Mutating a minibinder against a Neisseriaceae periplasmic protein

The starting design is a 65-residue minibinder that sits against its target, a periplasmic protein from Neisseriaceae, using an extended N-terminal segment and its first two helices. Every structure and every verdict on binding here comes from computation, with no experimental measurement behind it.

Target sequence: MKKTLLAALLAAALPVTVYADDAQPTPNFRLGAVDANRQDQGFLPDGEFLFRNQPDRLLCWELTGLSEFALSANVTETFVSPKSARFANAASSVDGTEHKISSNLPVIRADGKAPYIRHCWRMEPTDPLGEYSLQVDVNGVSYPAKTFQFKAY

Starting binder sequence: MISPISIAEQYVNAIANARSKEEAKRILEFALEFVSAEELLEYFSKLGEEYLELAEELLEEVERR

The two are predicted to dock like this:
Amino acid sequence: MKKTLLAALLAAALPVTVYADDAQPTPNFRLGAVDANRQDQGFLPDGEFLFRNQPDRLLCWELTGLSEFALSANVTETFVSPKSARFANAASSVDGTEHKISSNLPVIRADGKAPYIRHCWRMEPTDPLGEYSLQVDVNGVSYPAKTFQFKAY
Amino acid sequence: MISPISIAEQYVNAIANARSKEEAKRILEFALEFVSAEELLEYFSKLGEEYLELAEELLEEVERR
């Protein structure tokens, strides 16, 4: 008796326009390593690892499942480094371990594929080794943080 | 220093993968708010001469608006 009444009240109390999301694929956020010289291969095996002796092994993220109408996006990337580090164009914390980068990125619209955003970063030999994290906001939507490792070999 | 892949290169790739000429022009209009035409043309030339010719045509059309 009470369960049916509660369900009816819930349906009546939330007349939100949910139908706008029904046709759209679920956004999917991925982080991984990419070979800069073989862009068609996508994410590499062992994608959470970057290596100091492999400068063309890039850290990349992709967000898929975007609206068909989007041509660009406002992006905020928040990195946490294991030690004091330098990120290009970053607003960094005083201790140099938290780094925020805001940018406007193009949405990639390849034939037969849903629109997506991709952004890649290059590590250098002088960058600190260890565990990093990345959290990304796209158009004000936050995605869960993911980690990666920068190793000597 | 940890550095991103060039924003200009990313826009060039997006324009090259556009589904139509009109879409390519709209992406180019956004790109010009953030990067210079000279920088974009440099990356287009790296893709090949046919892409450079397309880019010059698109720039001329966008600048005429």

The binder's first five residues run along the target much like an added strand, making backbone hydrogen bonds to target Arg86, Ala88, Cys120 and Arg122. Binder Ile2, Pro4 and Ile5 cover a largely hydrophobic surface around target Trp121 and Leu58. Helix 1 crosses target Pro106, while helix 2 meets target Leu71, Asn104 and Arg109. Each round mutates the incumbent, the best design so far, and is judged against it. Mutations carry forward only when they produce a new incumbent.

Round 1 tests S3K, at a serine that touches the target only through a backbone hydrogen bond to Arg122. Predicted affinity is essentially unchanged. The lysine keeps that bond, leans on target Ala88 and forms a salt bridge with target Glu124. An ion pair like this may gain little once the cost of shedding water and ordering a flexible side chain is paid.

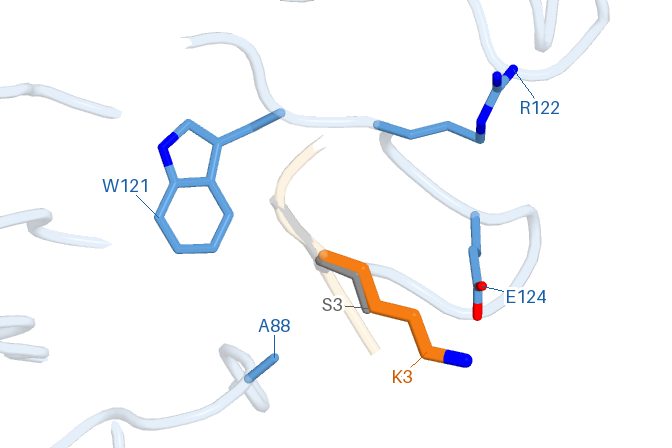
S3K with the old side chain in gray, the new one in orange, and target Ala88, Trp121, Arg122 and Glu124 in blue. Each close-up shows one of several predicted models, with close polar atoms joined by dashes; the text goes by what most predictions agree on, which may be fewer bonds.

In round 2, F30Q replaces a helix 2 phenylalanine that rests on target Leu71. The variant is about level with the incumbent in predicted affinity. The glutamine hydrogen-bonds to the backbone of target Arg109, and the binder shifts so that its Ile7 meets target Pro106 in place of its Gln10 and Ala14. These gains and losses plausibly cancel.

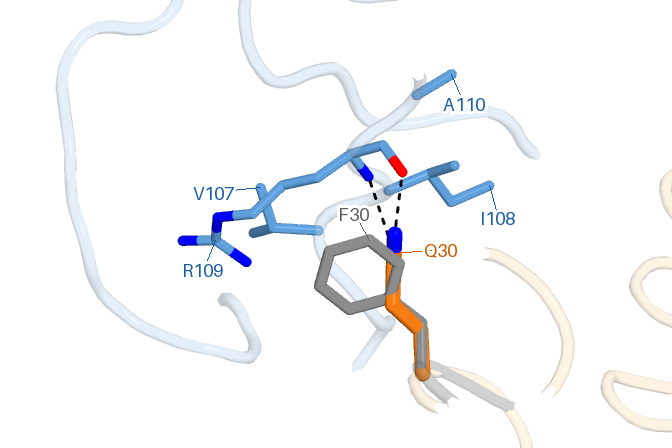
F30Q near target Val107, Ile108, Arg109 and Ala110, with the old binder laid onto the new pose.

Round 3 combines P4M and Y11Q. The proline lies against target Trp121, and the tyrosine hydrogen-bonds to target Asn104 while covering Pro106. Together the mutations leave predicted affinity about where it was. The methionine reaches target His119 as well as Trp121, whereas the glutamine only grazes target Ile108. The binder also moves, and the separate effects cannot be read from this pair.

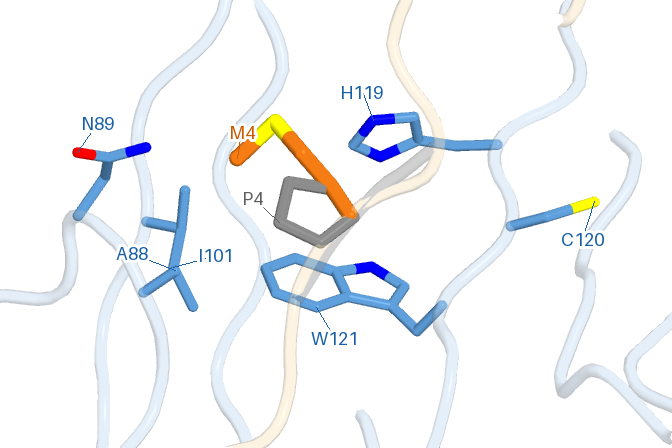
P4M beside target His119, Cys120 and Trp121.

Round 4 pairs Q10M with A18D. Binder Gln10 touches target Pro106 and hydrogen-bonds to His119, while binder Ala18, in the loop after helix 1, has no lasting target contact. Predicted affinity is much lower. The variant cannot be placed reliably on the target, so its contacts are unknown. Losing the glutamine's hydrogen bond, disturbing the loop, or both could be responsible.

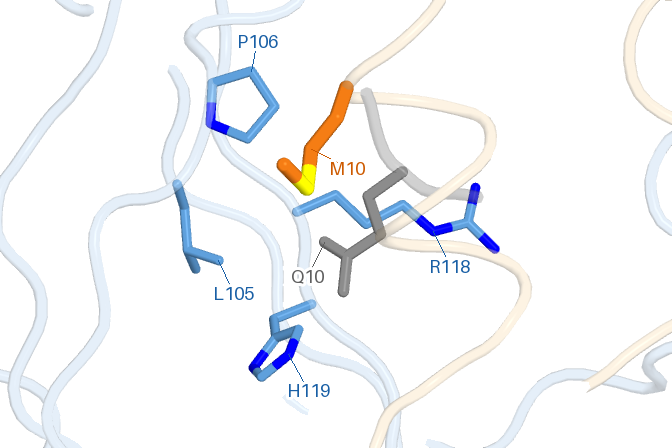
Q10M with target Leu105, Pro106, Arg118 and His119.

Round 5 introduces P4W at the proline that lies on target Trp121. The result is lower predicted affinity, with no dependable binding arrangement. Since methionine fits here in round 3, the loss of proline alone seems an unlikely cause. More plausibly, the rigid, bulky indole is hard to fit beside the backbone pairing.

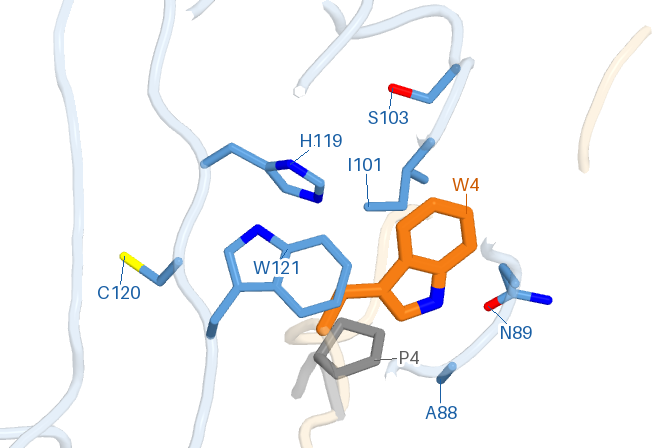
P4W among target Ala88, Ile101, His119 and Trp121.

The mutation in round 6 is F34M, at a helix 2 residue that contacts target Asn104. Predicted affinity holds steady. Methionine touches target Ser103 and Asn104, and binder Ile7 picks up target Leu105. A flexible hydrophobic side chain appears able to stand in for the ring in this pose.

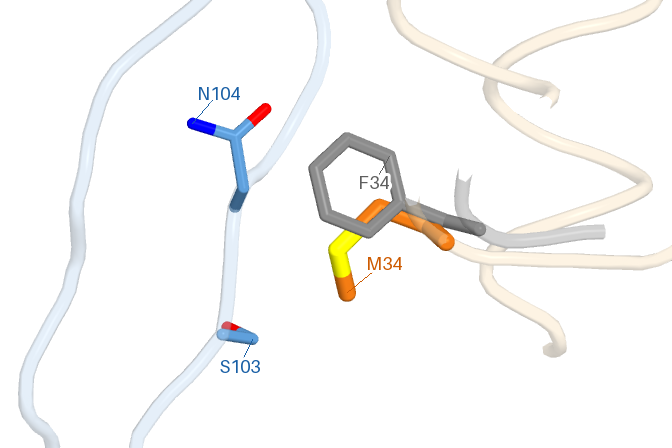
F34M next to target Ser103 and Asn104.

Round 7 tests A18G, at the loop alanine that makes no persistent contact with the target. Predicted affinity is far lower, and the binder has no well-defined placement. Direct contacts do not explain this. Glycine may loosen the loop that positions the two helices. A structural role for the alanine would also fit round 4, although A18D is not tested alone.

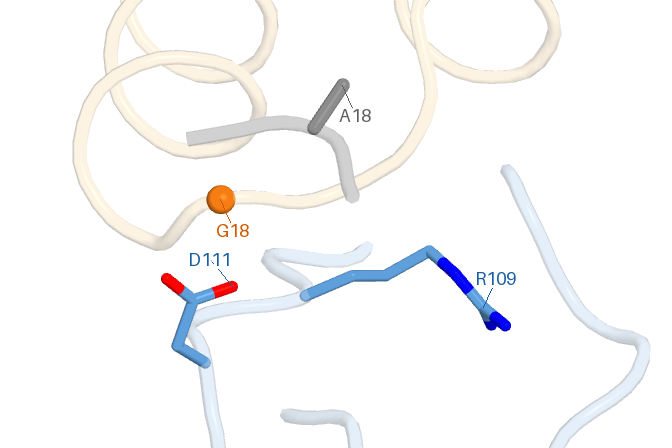
A18G with target Arg109 and Asp111, the variant laid onto the earlier design's pose.

In round 8, R26W changes a helix 2 arginine that lies against target Leu71. There is no appreciable change in predicted affinity. The tryptophan finds no stable partner on the target, which suggests that the arginine's contact contributes little in this pose.

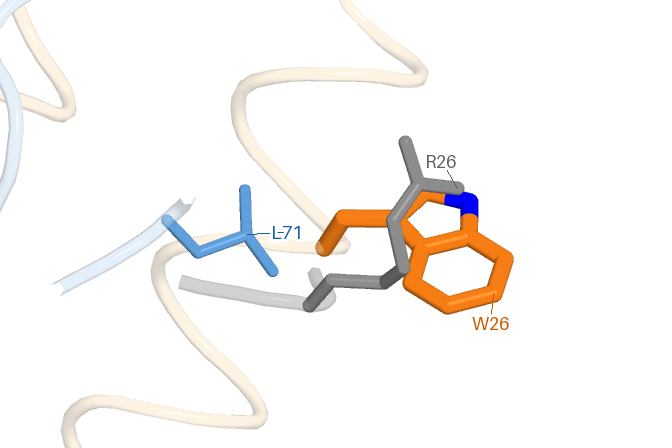
R26W and target Leu71.

Round 9 applies P4M alone, again replacing the proline on target Trp121. Predicted affinity is comparable to the incumbent's. As in round 3, methionine spans target His119 and Trp121. The site apparently has room for a longer, flexible side chain but offers little reward for it.

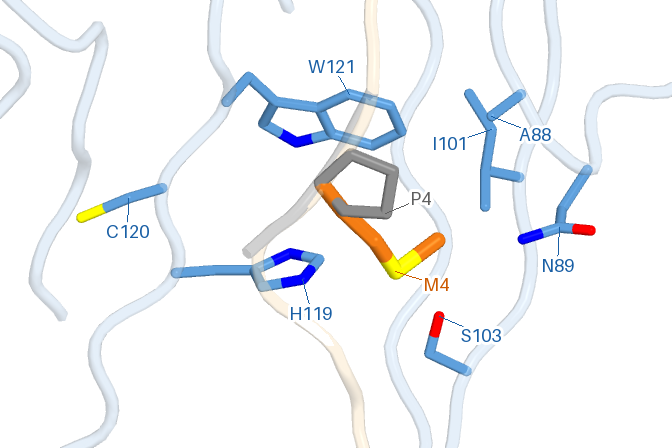
P4M with target Ile101, Ser103, His119 and Trp121.

Round 10 makes R19K in the loop between the helices. The arginine forms a salt bridge with target Glu68, hydrogen-bonds to the backbone of target Lys113 and lies against target Arg109 despite their shared charge. Predicted affinity is lower with lysine, which holds none of these contacts. Positive charge alone seems insufficient, probably because arginine's longer reach and flat guanidinium group allow interactions that an amine cannot reproduce.

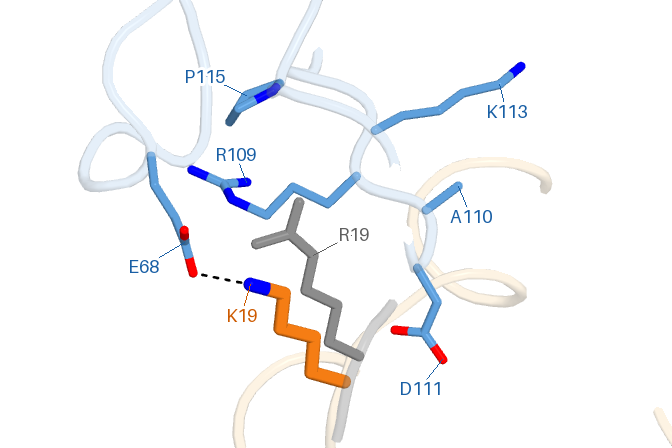
R19K near target Glu68, Arg109, Asp111 and Lys113.

Round 11 tests E9Q, at a helix 1 glutamate with no regular target partner. The two designs have similar predicted affinity. Glutamine does not engage the target either, so the charge here seems unimportant in the starting pose.

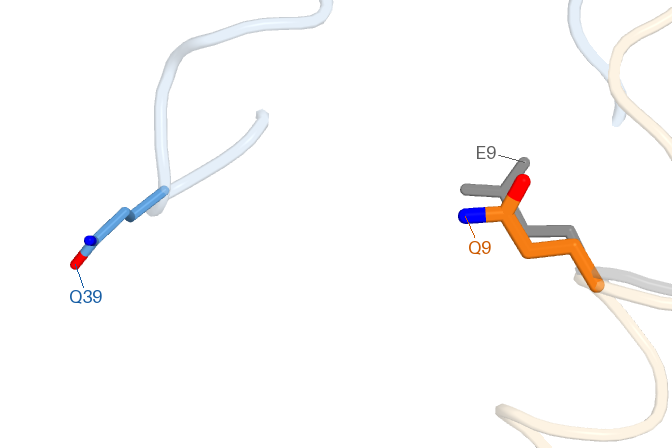
E9Q and target Gln39.

In round 12, I5F replaces an isoleucine that nestles against target Leu58 and Cys120 and pairs with the Cys120 backbone. Predicted affinity scarcely moves, and the starting design remains the incumbent. Phenylalanine makes the same contacts, suggesting that either hydrophobic side chain covers this patch adequately.

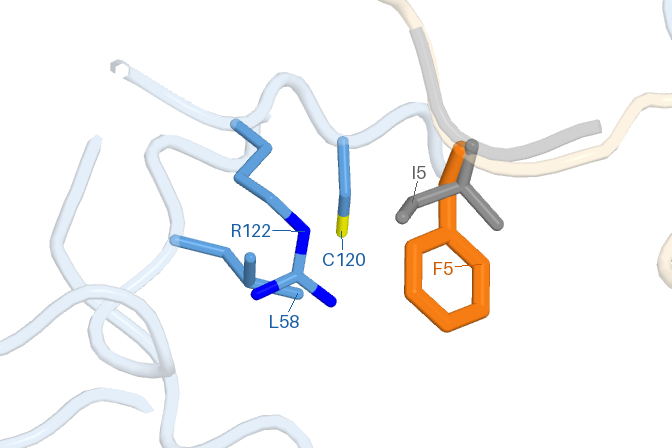
I5F with target Leu58, Cys120 and Arg122.

Round 13 introduces A14L, at a helix 1 alanine that touches target Pro106. Predicted affinity is higher, and this variant becomes the incumbent. The leucine itself has no consistent target contact, but the binder settles differently. Its Ile5 now meets target Arg122, its Ile7 target Pro106, and its Gln10 target Arg118. Binder Gln10 leaves target Pro106, binder Tyr11 loses its hydrogen bond to target Asn104, and binder Arg19 loses its salt bridge with target Glu68. The benefit is probably indirect, with the larger side chain steering helix 1 into a new position.

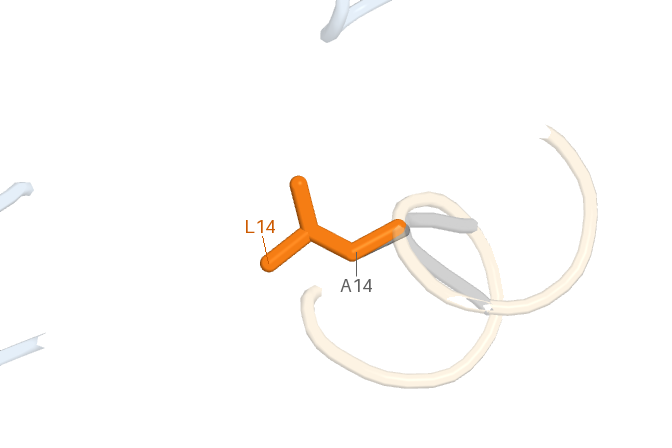
A14L with the old binder laid onto the new pose and no target residue near enough to draw.

Round 14 adds F30R to the A14L design, in which the phenylalanine rests on target Val107. The mutation gives higher predicted affinity and is carried forward. The arginine lies near target Arg109, a pairing of like charges that would ordinarily be unfavorable. Elsewhere, binder Glu23 gains contact with target Asp111, while helix 1 gives up packing against target Arg118 and a hydrogen bond to target Gln39. These contacts do not readily explain the gain.

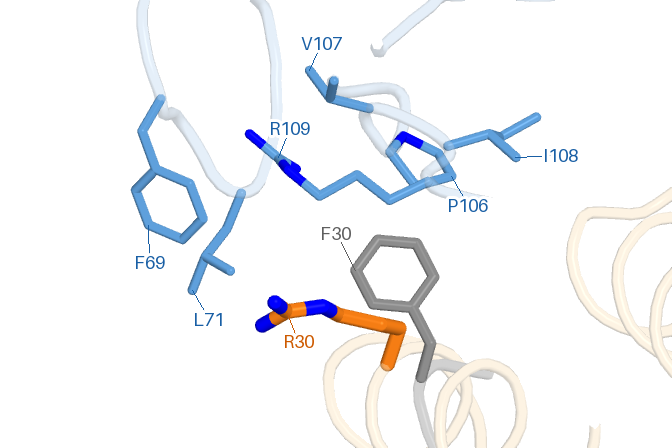
F30R among target Leu71, Pro106, Val107 and Arg109.

Round 15 tests Y11M, at the tyrosine that covers target Pro106. Predicted affinity stays about the same. Methionine only brushes the proline, while helix 2 gains contacts with target Ala110 and Leu105 and loses one with Leu71. Together with round 3, this suggests that the aromatic ring is dispensable.

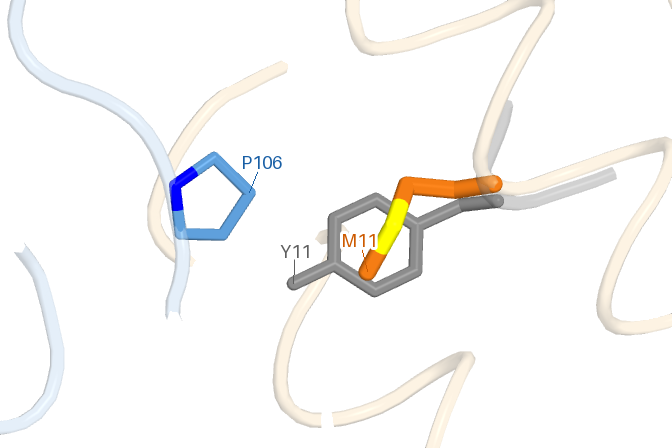
Y11M beside target Pro106.

In round 16, I7G removes another helix 1 side chain that sits on target Pro106. No clear difference in predicted affinity follows. Glycine makes no lasting contact, and hydrogen bonds to the backbone of target Arg118 and Asp111 disappear. Binder Asn13, however, now bonds to the backbone of target Ala36 and Asn37, which may compensate.

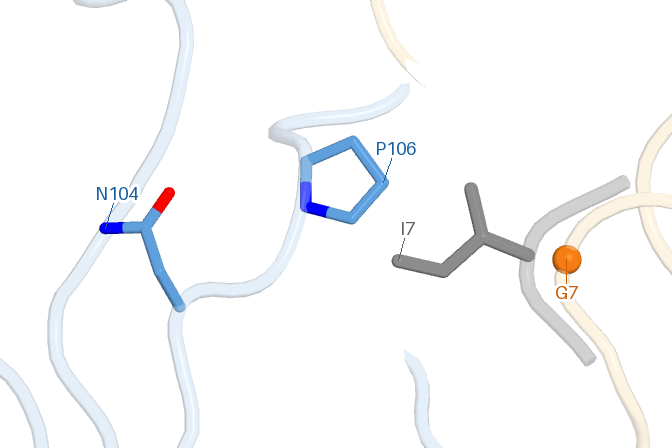
I7G with target Asn104 and Pro106.

Round 17 combines I2F and F34W. The isoleucine sits among target Phe87, Trp121, Met123, Asp127 and Tyr132, and the phenylalanine lies against target Leu71, Ser72 and Pro106. The pair has lower predicted affinity and is dropped. Binder Phe2 keeps the isoleucine's contacts and extends to target Phe148, while binder Trp34 trades target Leu71 for Asn104 and Leu105. Either larger ring may fit with some strain despite touching more of the target, but neither can be singled out.

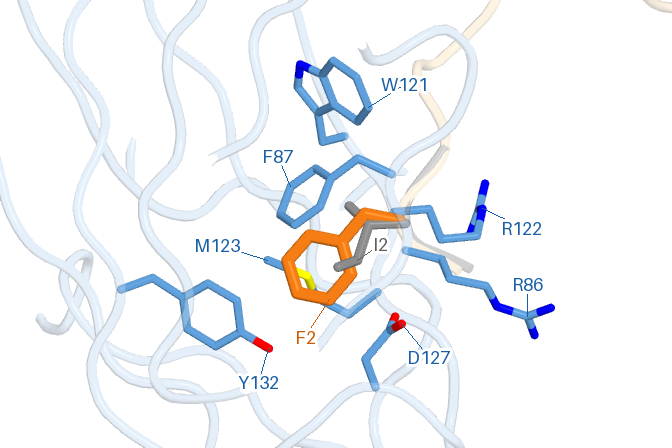
I2F among target Phe87, Trp121, Met123, Asp127 and Tyr132.

Round 18 combines S3K and R26Y. The serine pairs with the backbone of target Arg122, and the arginine now forms a salt bridge with target Asp111. Predicted affinity comes out higher, so both mutations join the incumbent. The lysine again touches target Ala88 and pairs with Glu124, and the tyrosine lies along target Arg109, Ala110 and Asp111. Binder Asn13 bonds to the backbone of target Ala36 and Asn37, and the charges of binder Arg30 and target Arg109 are no longer close. Tyrosine may suit this loop by covering it while easing a crowding of positive charge. S3K alone makes no difference in round 1, but that is on a different background, so the credit stays with the pair.

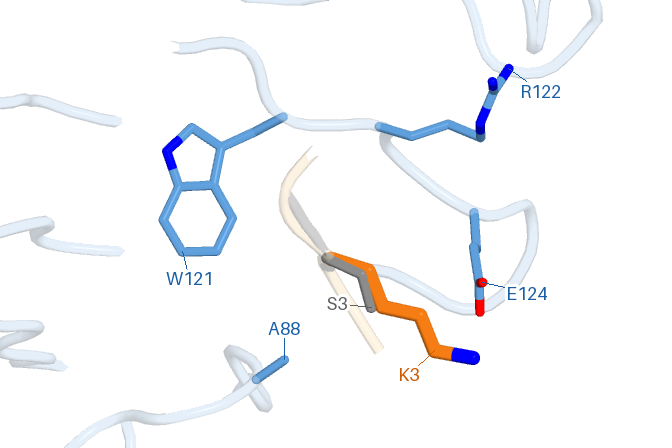
S3K with target Ala88, Trp121, Arg122 and Glu124.

Round 19 tests F34R, at the phenylalanine lying across target Leu71, Ser72 and Pro106. Predicted affinity is lower, and the incumbent stands. Arginine still touches target Pro106 and hydrogen-bonds to the Asn104 backbone, but it leaves Leu71 and Ser72. Binder Gln10 also loses its bond to target Arg118. The new polar contact probably fails to repay the lost hydrophobic packing, in keeping with the earlier tolerance of methionine here.

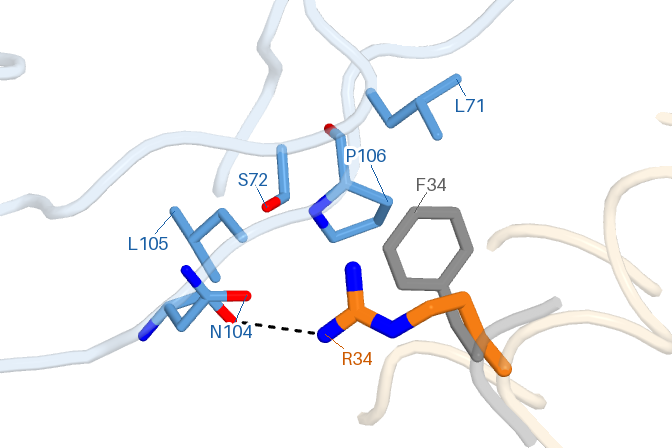
F34R near target Leu71, Ser72, Asn104 and Pro106.

The best design overall is the one from round 18, carrying S3K, A14L, R26Y and F30R. Its predicted affinity is much higher than that of the starting design, and its interface is modelled with confidence.

Final binder sequence: MIKPISIAEQYVNLIANARSKEEAKYILERALEFVSAEELLEYFSKLGEEYLELAEELLEEVERR

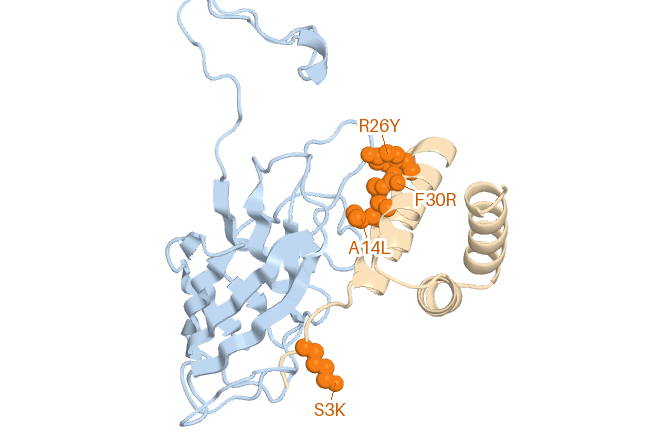
The whole final complex, with the target in pale blue, the binder in pale orange and the side chains that differ from the start as orange spheres.

The predictions favor a binder whose N-terminal segment pairs with the backbone of target Arg86, Ala88, Cys120 and Arg122. Along that segment, binder Ile2 fills the hydrophobic site around target Phe87 and Trp121, position 4 accepts proline or methionine, and position 5 accepts isoleucine or phenylalanine. Lysine at position 3 reaches target Glu124, although a gain appears only alongside R26Y.

On helix 1, the predictions favor leucine over alanine at position 14, apparently for the pose it encourages. In the final complex it touches target Asp40 and Ile108, binder Asn13 and Asn17 hydrogen-bond to the target loop from Ala36 to Gln39, and binder Glu9 pairs with target Arg122. Binder Ile7 and Tyr11 cover target Pro106, but each can be replaced with little effect. On helix 2, the favored combination is Tyr26 and Arg30 against the target loop around Arg109, with a hydrophobic residue of about phenylalanine's size at position 34.

The predictions argue against tryptophan at binder position 4, arginine at position 34, and enlarging positions 2 and 34 together. They also favor leaving binder Ala18 and Arg19 alone, since even conservative mutations in that loop lower the predicted affinity of the starting design. Added contacts alone often bring no predicted gain on this target, where the seating of the whole binder appears to matter more.